The binder covers a surface of mixed character on an ArnR1-like winged helix-turn-helix domain-containing protein. A helical stretch near the target's C-terminus offers mostly hydrophobic side chains, while the neighboring strands and loops present acidic groups and tyrosines. Every effect on binding described here is computed, as are the structures, and none is measured.

The target sequence: MKVLHEPQLDTILMIEKAIIDAEDYPTRMRLWRSLPRKVQYQTYKRVLDYLEASNKIVYDEDGAIVYTGVSNDKLRALVESAIKIT

The starting design, a 91-residue minibinder: MTFQELLKKAYKKTELIIEELKKDPEMKEELEAAEVFLEASESMIKSGVEASTKSDQIKAIKKAVKKAAKGKKVSEAAVINLGGAILLRNQ

This is the structural model for those sequences.
């Protein structure tokens, strides 16, 4: 039996990319409406919860999504190395 | 861990990242973003900024970065993304 609420990897990556590419810190609803592919809201919310739990996004006081991951592979490796030292 | 303790650790992490970025001429934009975040974090340390939640902490980062990036050709978003990753990911 399939779990109907589990997002596929390509859906997670698409939503993360939309967050990275956003220039104006969209709210959850504004980002959802602007996604390049239609995604059921329940699935979208689960992806956002996953990204928040993995420390890739943070919500500010206004409810805007702020990306806190590192998309550049070389920079990400440097950040991770610096974290281990401290 | 207090926000001030997080900032001091983030400052040291950022110094290490900057030293490595200086070695790679292909990463000049990343170097500039790291240098702006270093300045922003230093400002928050000197001012004694406190913030207890991640929401308040990202607000403080955004404010400090906006000030540190003034008059520079650097993406504020890139600085905030990097700063958040250095400061907030391993709380």

Binder helix 1 lies along the target's helical stretch, helix 3 meets the strands and their acidic residues, and helix 4 touches both regions. Each mutant is compared with the baseline, meaning the best design so far, and every substitution is in the binder.

E20Q, in helix 1, scores about level with the starting design. Glutamate and glutamine both rest against target L78, so removing the negative charge leaves the contact intact. The charge seems to matter little here, and the baseline keeps E20.

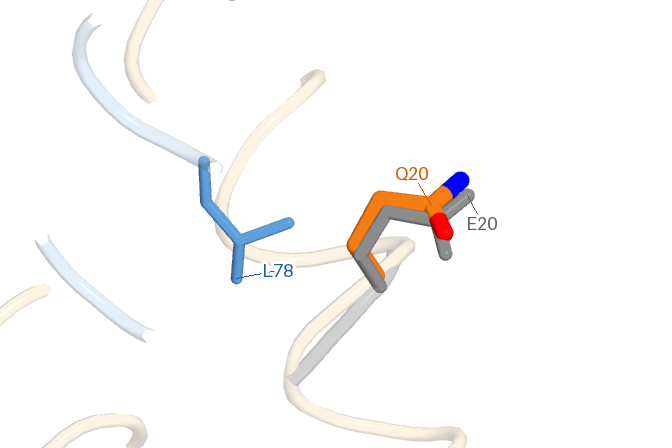
E20Q beside target L78, with the old side chain in gray, the new one in orange and target residues in blue. In every panel, a dashed line is a polar contact in that particular model; some don't hold up in repeat predictions, and the text doesn't count them.

I80V, in helix 4, is predicted to improve binding and enters the baseline. Isoleucine only grazes target Y25 and V66, and valine, a carbon smaller, does the same. The contacts do not explain the gain, though a smaller side chain may let the helix settle more comfortably.

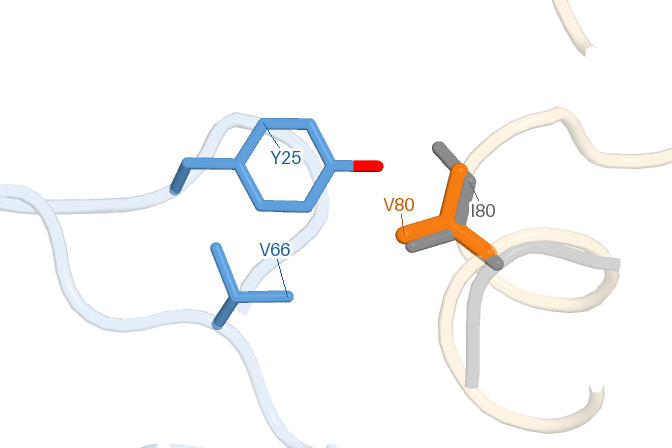
I80V with target Y25 and V66.

Q91M leaves predicted binding essentially unchanged and is set aside. This is the binder's C-terminal residue, and neither polar glutamine nor hydrophobic methionine keeps a lasting contact with the target.

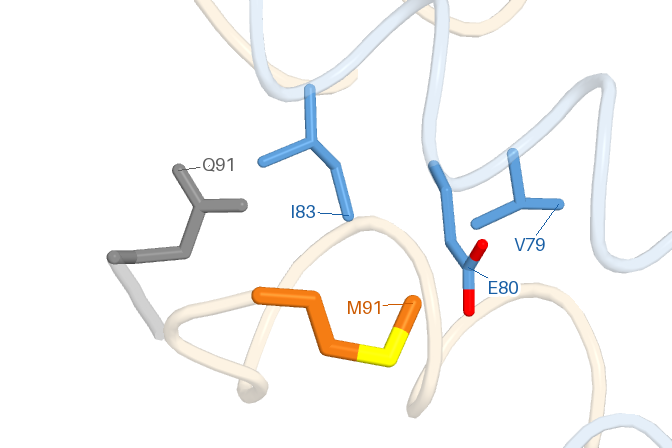
Q91M near target V79, E80 and I83, with the old binder laid onto the new pose.

With M27G, in the loop after helix 1, the modelled interface deteriorates. Methionine lies against target K74 and L75, whereas glycine, with no side chain, hardly reaches K74. Binder I17 picks up target L78, but binder N81 and R89 lose their packing against target Y67 and N55. Uncovering the leucine probably costs something, and glycine may also loosen the loop.

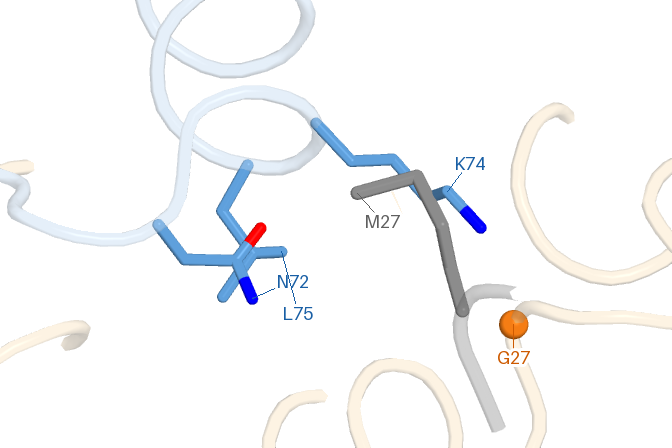
M27G with target N72, K74 and L75.

G84D, in helix 4, scores far below the baseline. The glycine makes only glancing contact with target T68, and the aspartate mutant cannot be placed reliably on the target, so its contacts are unknown. A plausible reading is that the helix passes too close here to admit a charged side chain.

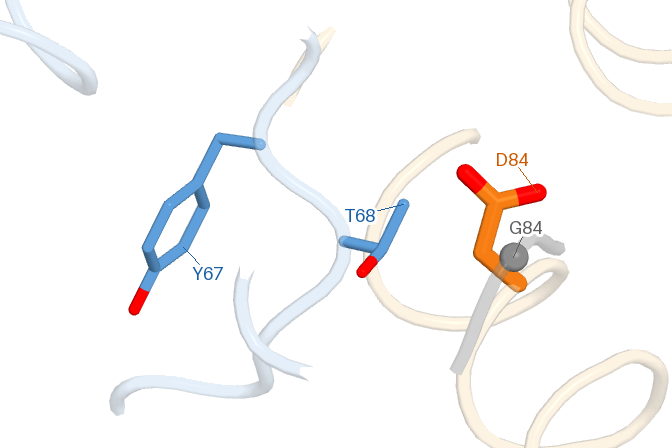
G84D with target Y67 and T68.

E20D makes no appreciable difference to expected affinity, so glutamate stays. The shorter aspartate still reaches target L78 from helix 1. Together with the glutamine mutant, this suggests that position 20 tolerates modest changes in either length or charge.

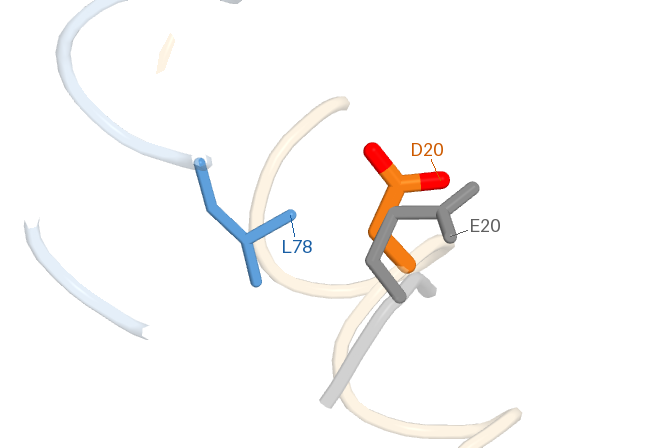
E20D next to target L78.

S55K, in helix 3, is expected to enhance affinity and is carried forward. Serine forms a hydrogen bond to the backbone of target E61, while lysine lies along target D60 and E61. Binder D56 also ceases to sit close to the like-charged target E61. A positive side chain beside this acidic patch, along with less repulsion, may outweigh the lost hydrogen bond.

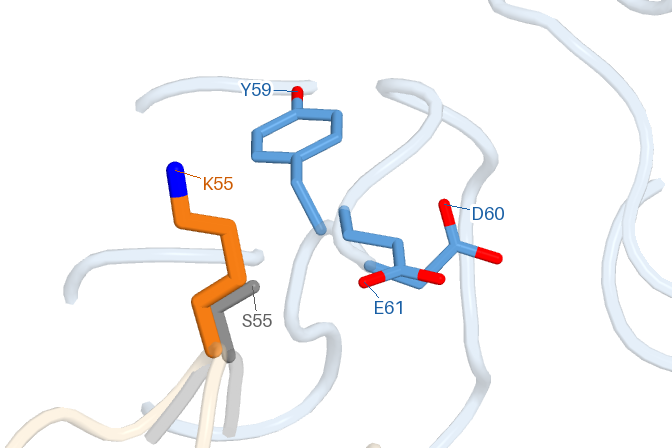
S55K with target Y59, D60 and E61.

Next door, K54I is predicted to impair binding. The lysine's hydrogen bond to target N55 gives way to contact with target D60 and a backbone hydrogen bond to target E61. Other helix 3 contacts shift too: binder K55 leaves target D60 and E61 for a salt bridge with target D62, and binder I58 trades target V58 for Y25. K54 may therefore help hold this helix in its preferred position.

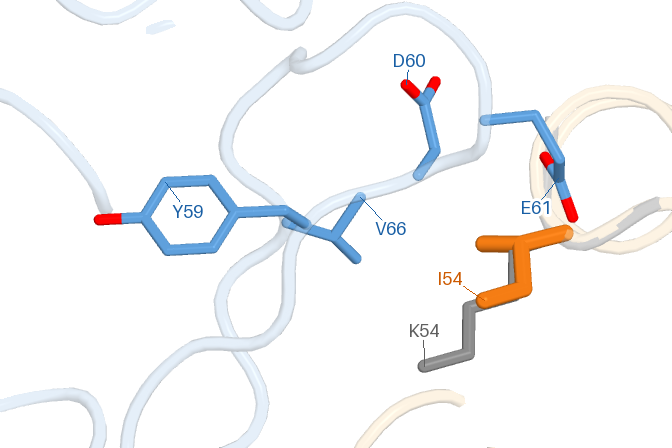
K54I with target Y59, D60, E61 and V66, the old binder superimposed on the new pose.

A85N, in helix 4, makes the modelled interface deteriorate sharply. Alanine lightly brushes target T68, G69, V70 and V79. Asparagine adds a hydrogen bond to the backbone of target T68 and presses against V70, which looks attractive on paper. The likely catch is that fitting a larger, polar group into this space costs more than the new bond returns.

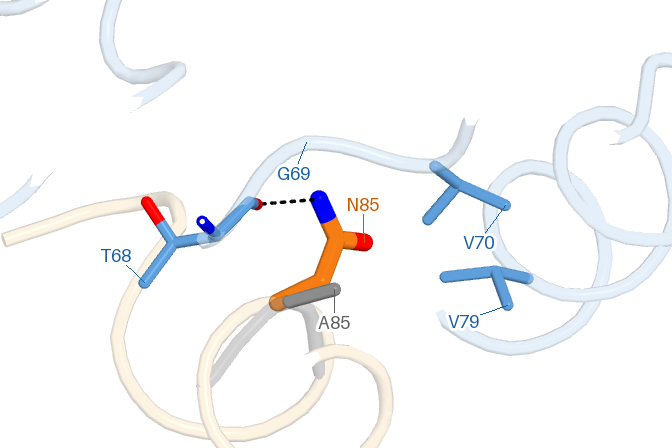
A85N among target T68, G69, V70 and V79.

V80Y is expected to reduce affinity greatly. Valine just skims target Y25 and V66, and with tyrosine no dependable bound arrangement emerges. Since valine also outranks isoleucine, the simplest inference is that this helix 4 site has little spare room, and far too little for an aromatic ring.

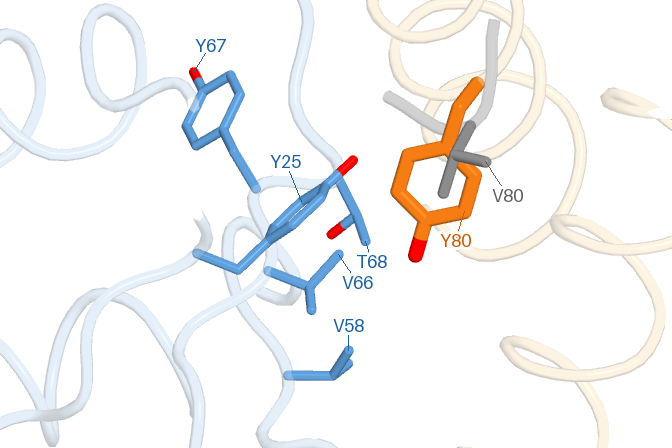
V80Y with target Y25, V58, V66, Y67 and T68.

I86V, further along helix 4, scores below the baseline. Both side chains meet target V79, so the contacts alone do not separate them. Isoleucine's extra carbon may fill this hydrophobic junction better. The same trimming that helps at position 80 thus hurts here.

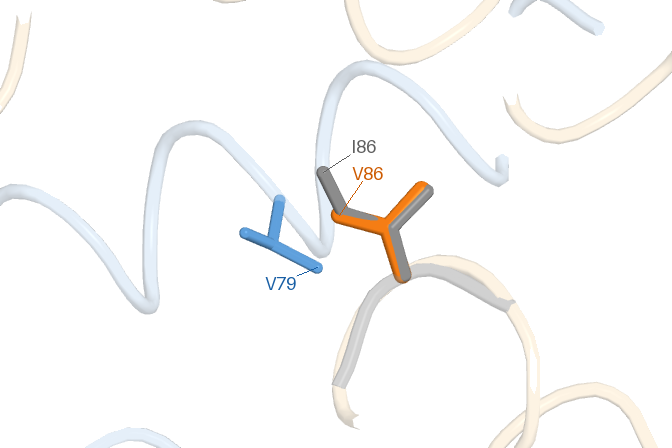
I86V against target V79.

K55M is predicted to impair binding. Methionine lies along target D60 and E61 just as lysine does, making this a useful comparison of two long, flexible side chains. With the partners unchanged, lysine's advantage on helix 3 probably comes from its positive charge near these acids.

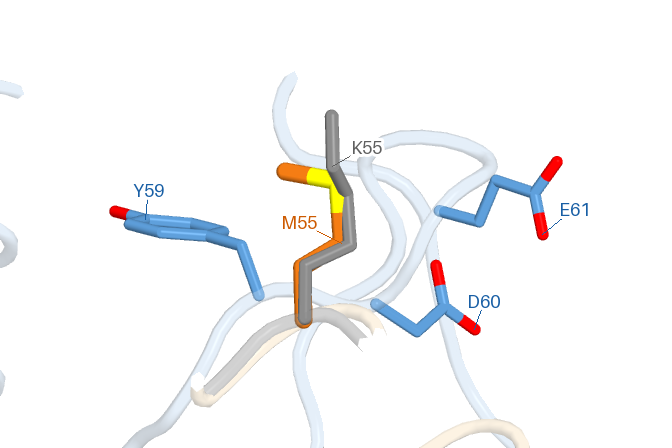
K55M alongside target Y59, D60 and E61.

I17V, in helix 1, is expected to reduce affinity. Isoleucine spans target V79 and A82, but valine retains only V79. The shorter side chain apparently leaves part of this hydrophobic face uncovered.

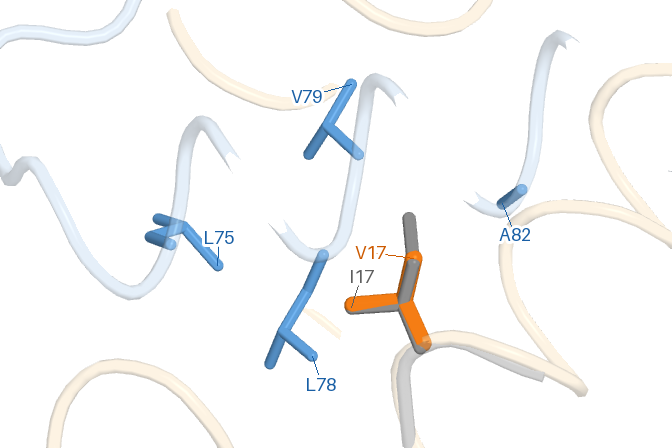
I17V with target L75, L78, V79 and A82.

K62V, in helix 3, scores far below the baseline. Valine preserves the contact with target Y25 but cannot replace lysine's salt bridge to target D60. Nearby contacts rearrange as well: binder K54 loses its hydrogen bond to target N55, and binder I58 leaves target V58. New bonds to target E61 and D62 do not appear to compensate, suggesting that the original salt bridge anchors the helix.

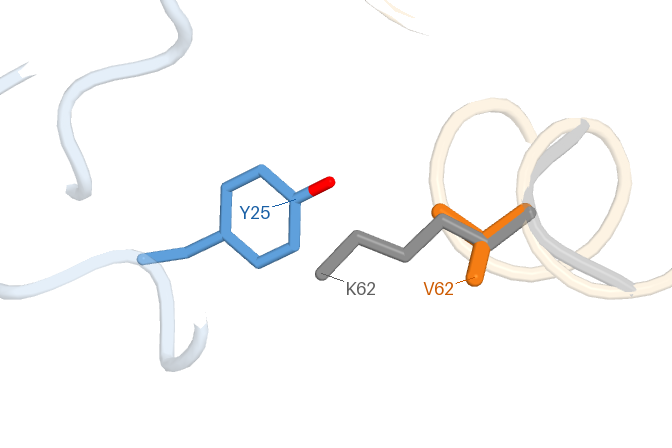
K62V beside target Y25, with the old binder overlaid on the new pose.

With K13A, in helix 1, the modelled interface improves greatly, and this mutant becomes the baseline. Lysine touches target A82, I83 and T86, while alanine keeps A82 and T86. Around it, binder K9 gains a hydrogen bond to the backbone of target T86, binder K12 reaches that same threonine, and binder L16 meets target A82. Removing bulk seems to let the helix lie closer, outweighing the loss of the hydrogen bond from binder E30 to target N72 and the contact of binder L82 with target L75.

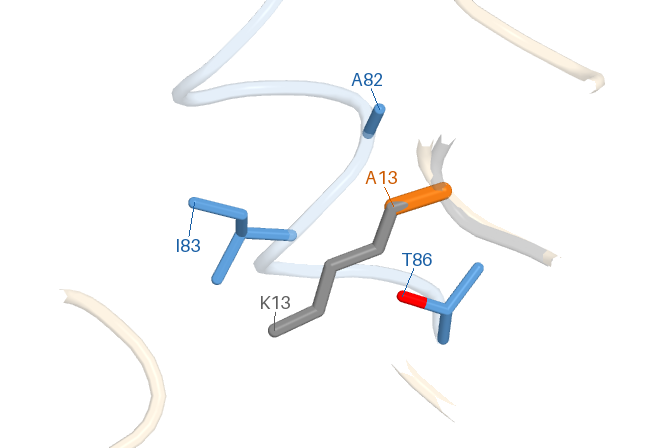
K13A with target A82, I83 and T86.

K62L is predicted to impair binding. Like valine, leucine maintains contact with target Y25 and forfeits the salt bridge to target D60. Binder L82 regains target L75, but binder A77 parts from target Y25, among other losses. Both hydrophobic replacements fall short, which points to charge as the important feature of K62.

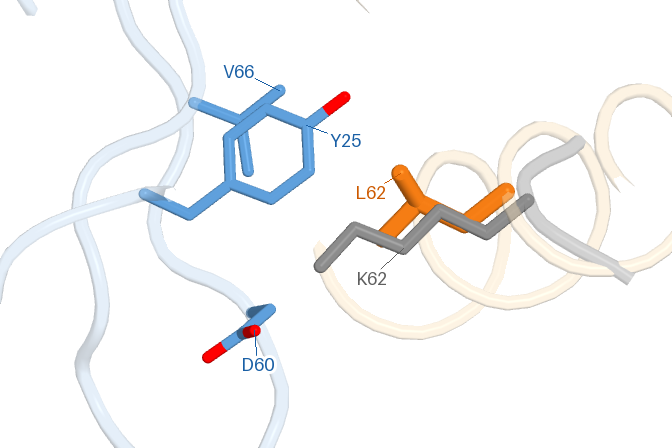
K62L with target Y25, D60 and V66.

A13Y scores below the baseline. Tyrosine restores the contact with target I83 that lysine had, yet binder K9 and K12 lose their hold on target T86, and binder L16 loses target I85. A large residue at position 13, whether charged or aromatic, appears to make its own contact at its neighbors' expense.

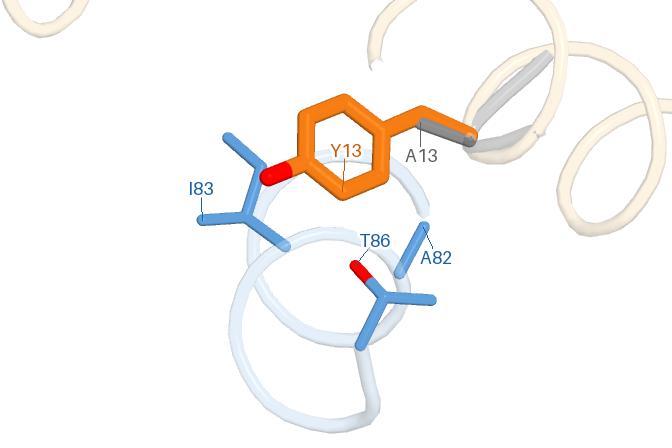
A13Y facing target A82, I83 and T86.

A77W, in helix 4, is expected to enhance affinity and is kept. Alanine contacts only target Y25, whereas tryptophan spreads across target I20, E23, D24, Y25 and Y67 and hydrogen-bonds to the backbone of target D24. Binder L82 recovers target L75, while binder N81 loses its packing against target Y67. The indole probably suits this site because it combines a broad nonpolar face with a hydrogen bond donor.

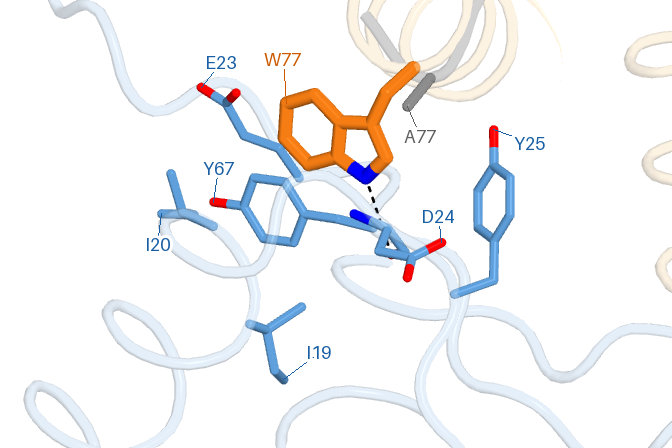
A77W among target I19, I20, E23, D24, Y25 and Y67.

The best design overall is K13A+S55K+A77W+I80V, which scores far above the start and has a confidently predicted interface.

Its sequence: MTFQELLKKAYKATELIIEELKKDPEMKEELEAAEVFLEASESMIKSGVEASTKKDQIKAIKKAVKKAAKGKKVSEWAVVNLGGAILLRNQ

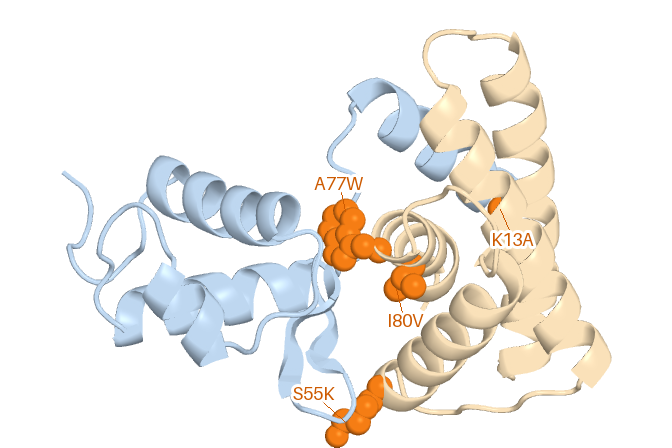
The whole final complex, with the target in pale blue, the binder in pale orange and side chains that differ from the start as orange spheres.

Along the target's helical stretch, the predictions favor hydrophobic side chains with enough reach: binder I17 and I86 against target V79, and binder M27 over target K74 and L75. Shortening any of them is expected to reduce affinity. Binder position 13 does best with alanine, apparently so that its neighbors can engage, while positions 20 and 91 are indifferent to the substitutions tried.

Around the target's acidic patch, the predictions favor lysines on helix 3. Binder K62 pairs with target D60, binder K55 lies beside target D60 and E61, and binder K54 hydrogen-bonds to target N55. Hydrophobic replacements are best avoided at all of these positions.

On helix 4, the preferred size depends on the site. The modelled interface rewards a large aromatic residue at binder position 77 but favors compact ones at V80, G84 and A85, where bulkier or more polar substitutions carry large predicted penalties. Those small residues make only light contact, yet this target appears to leave little room for anything bigger.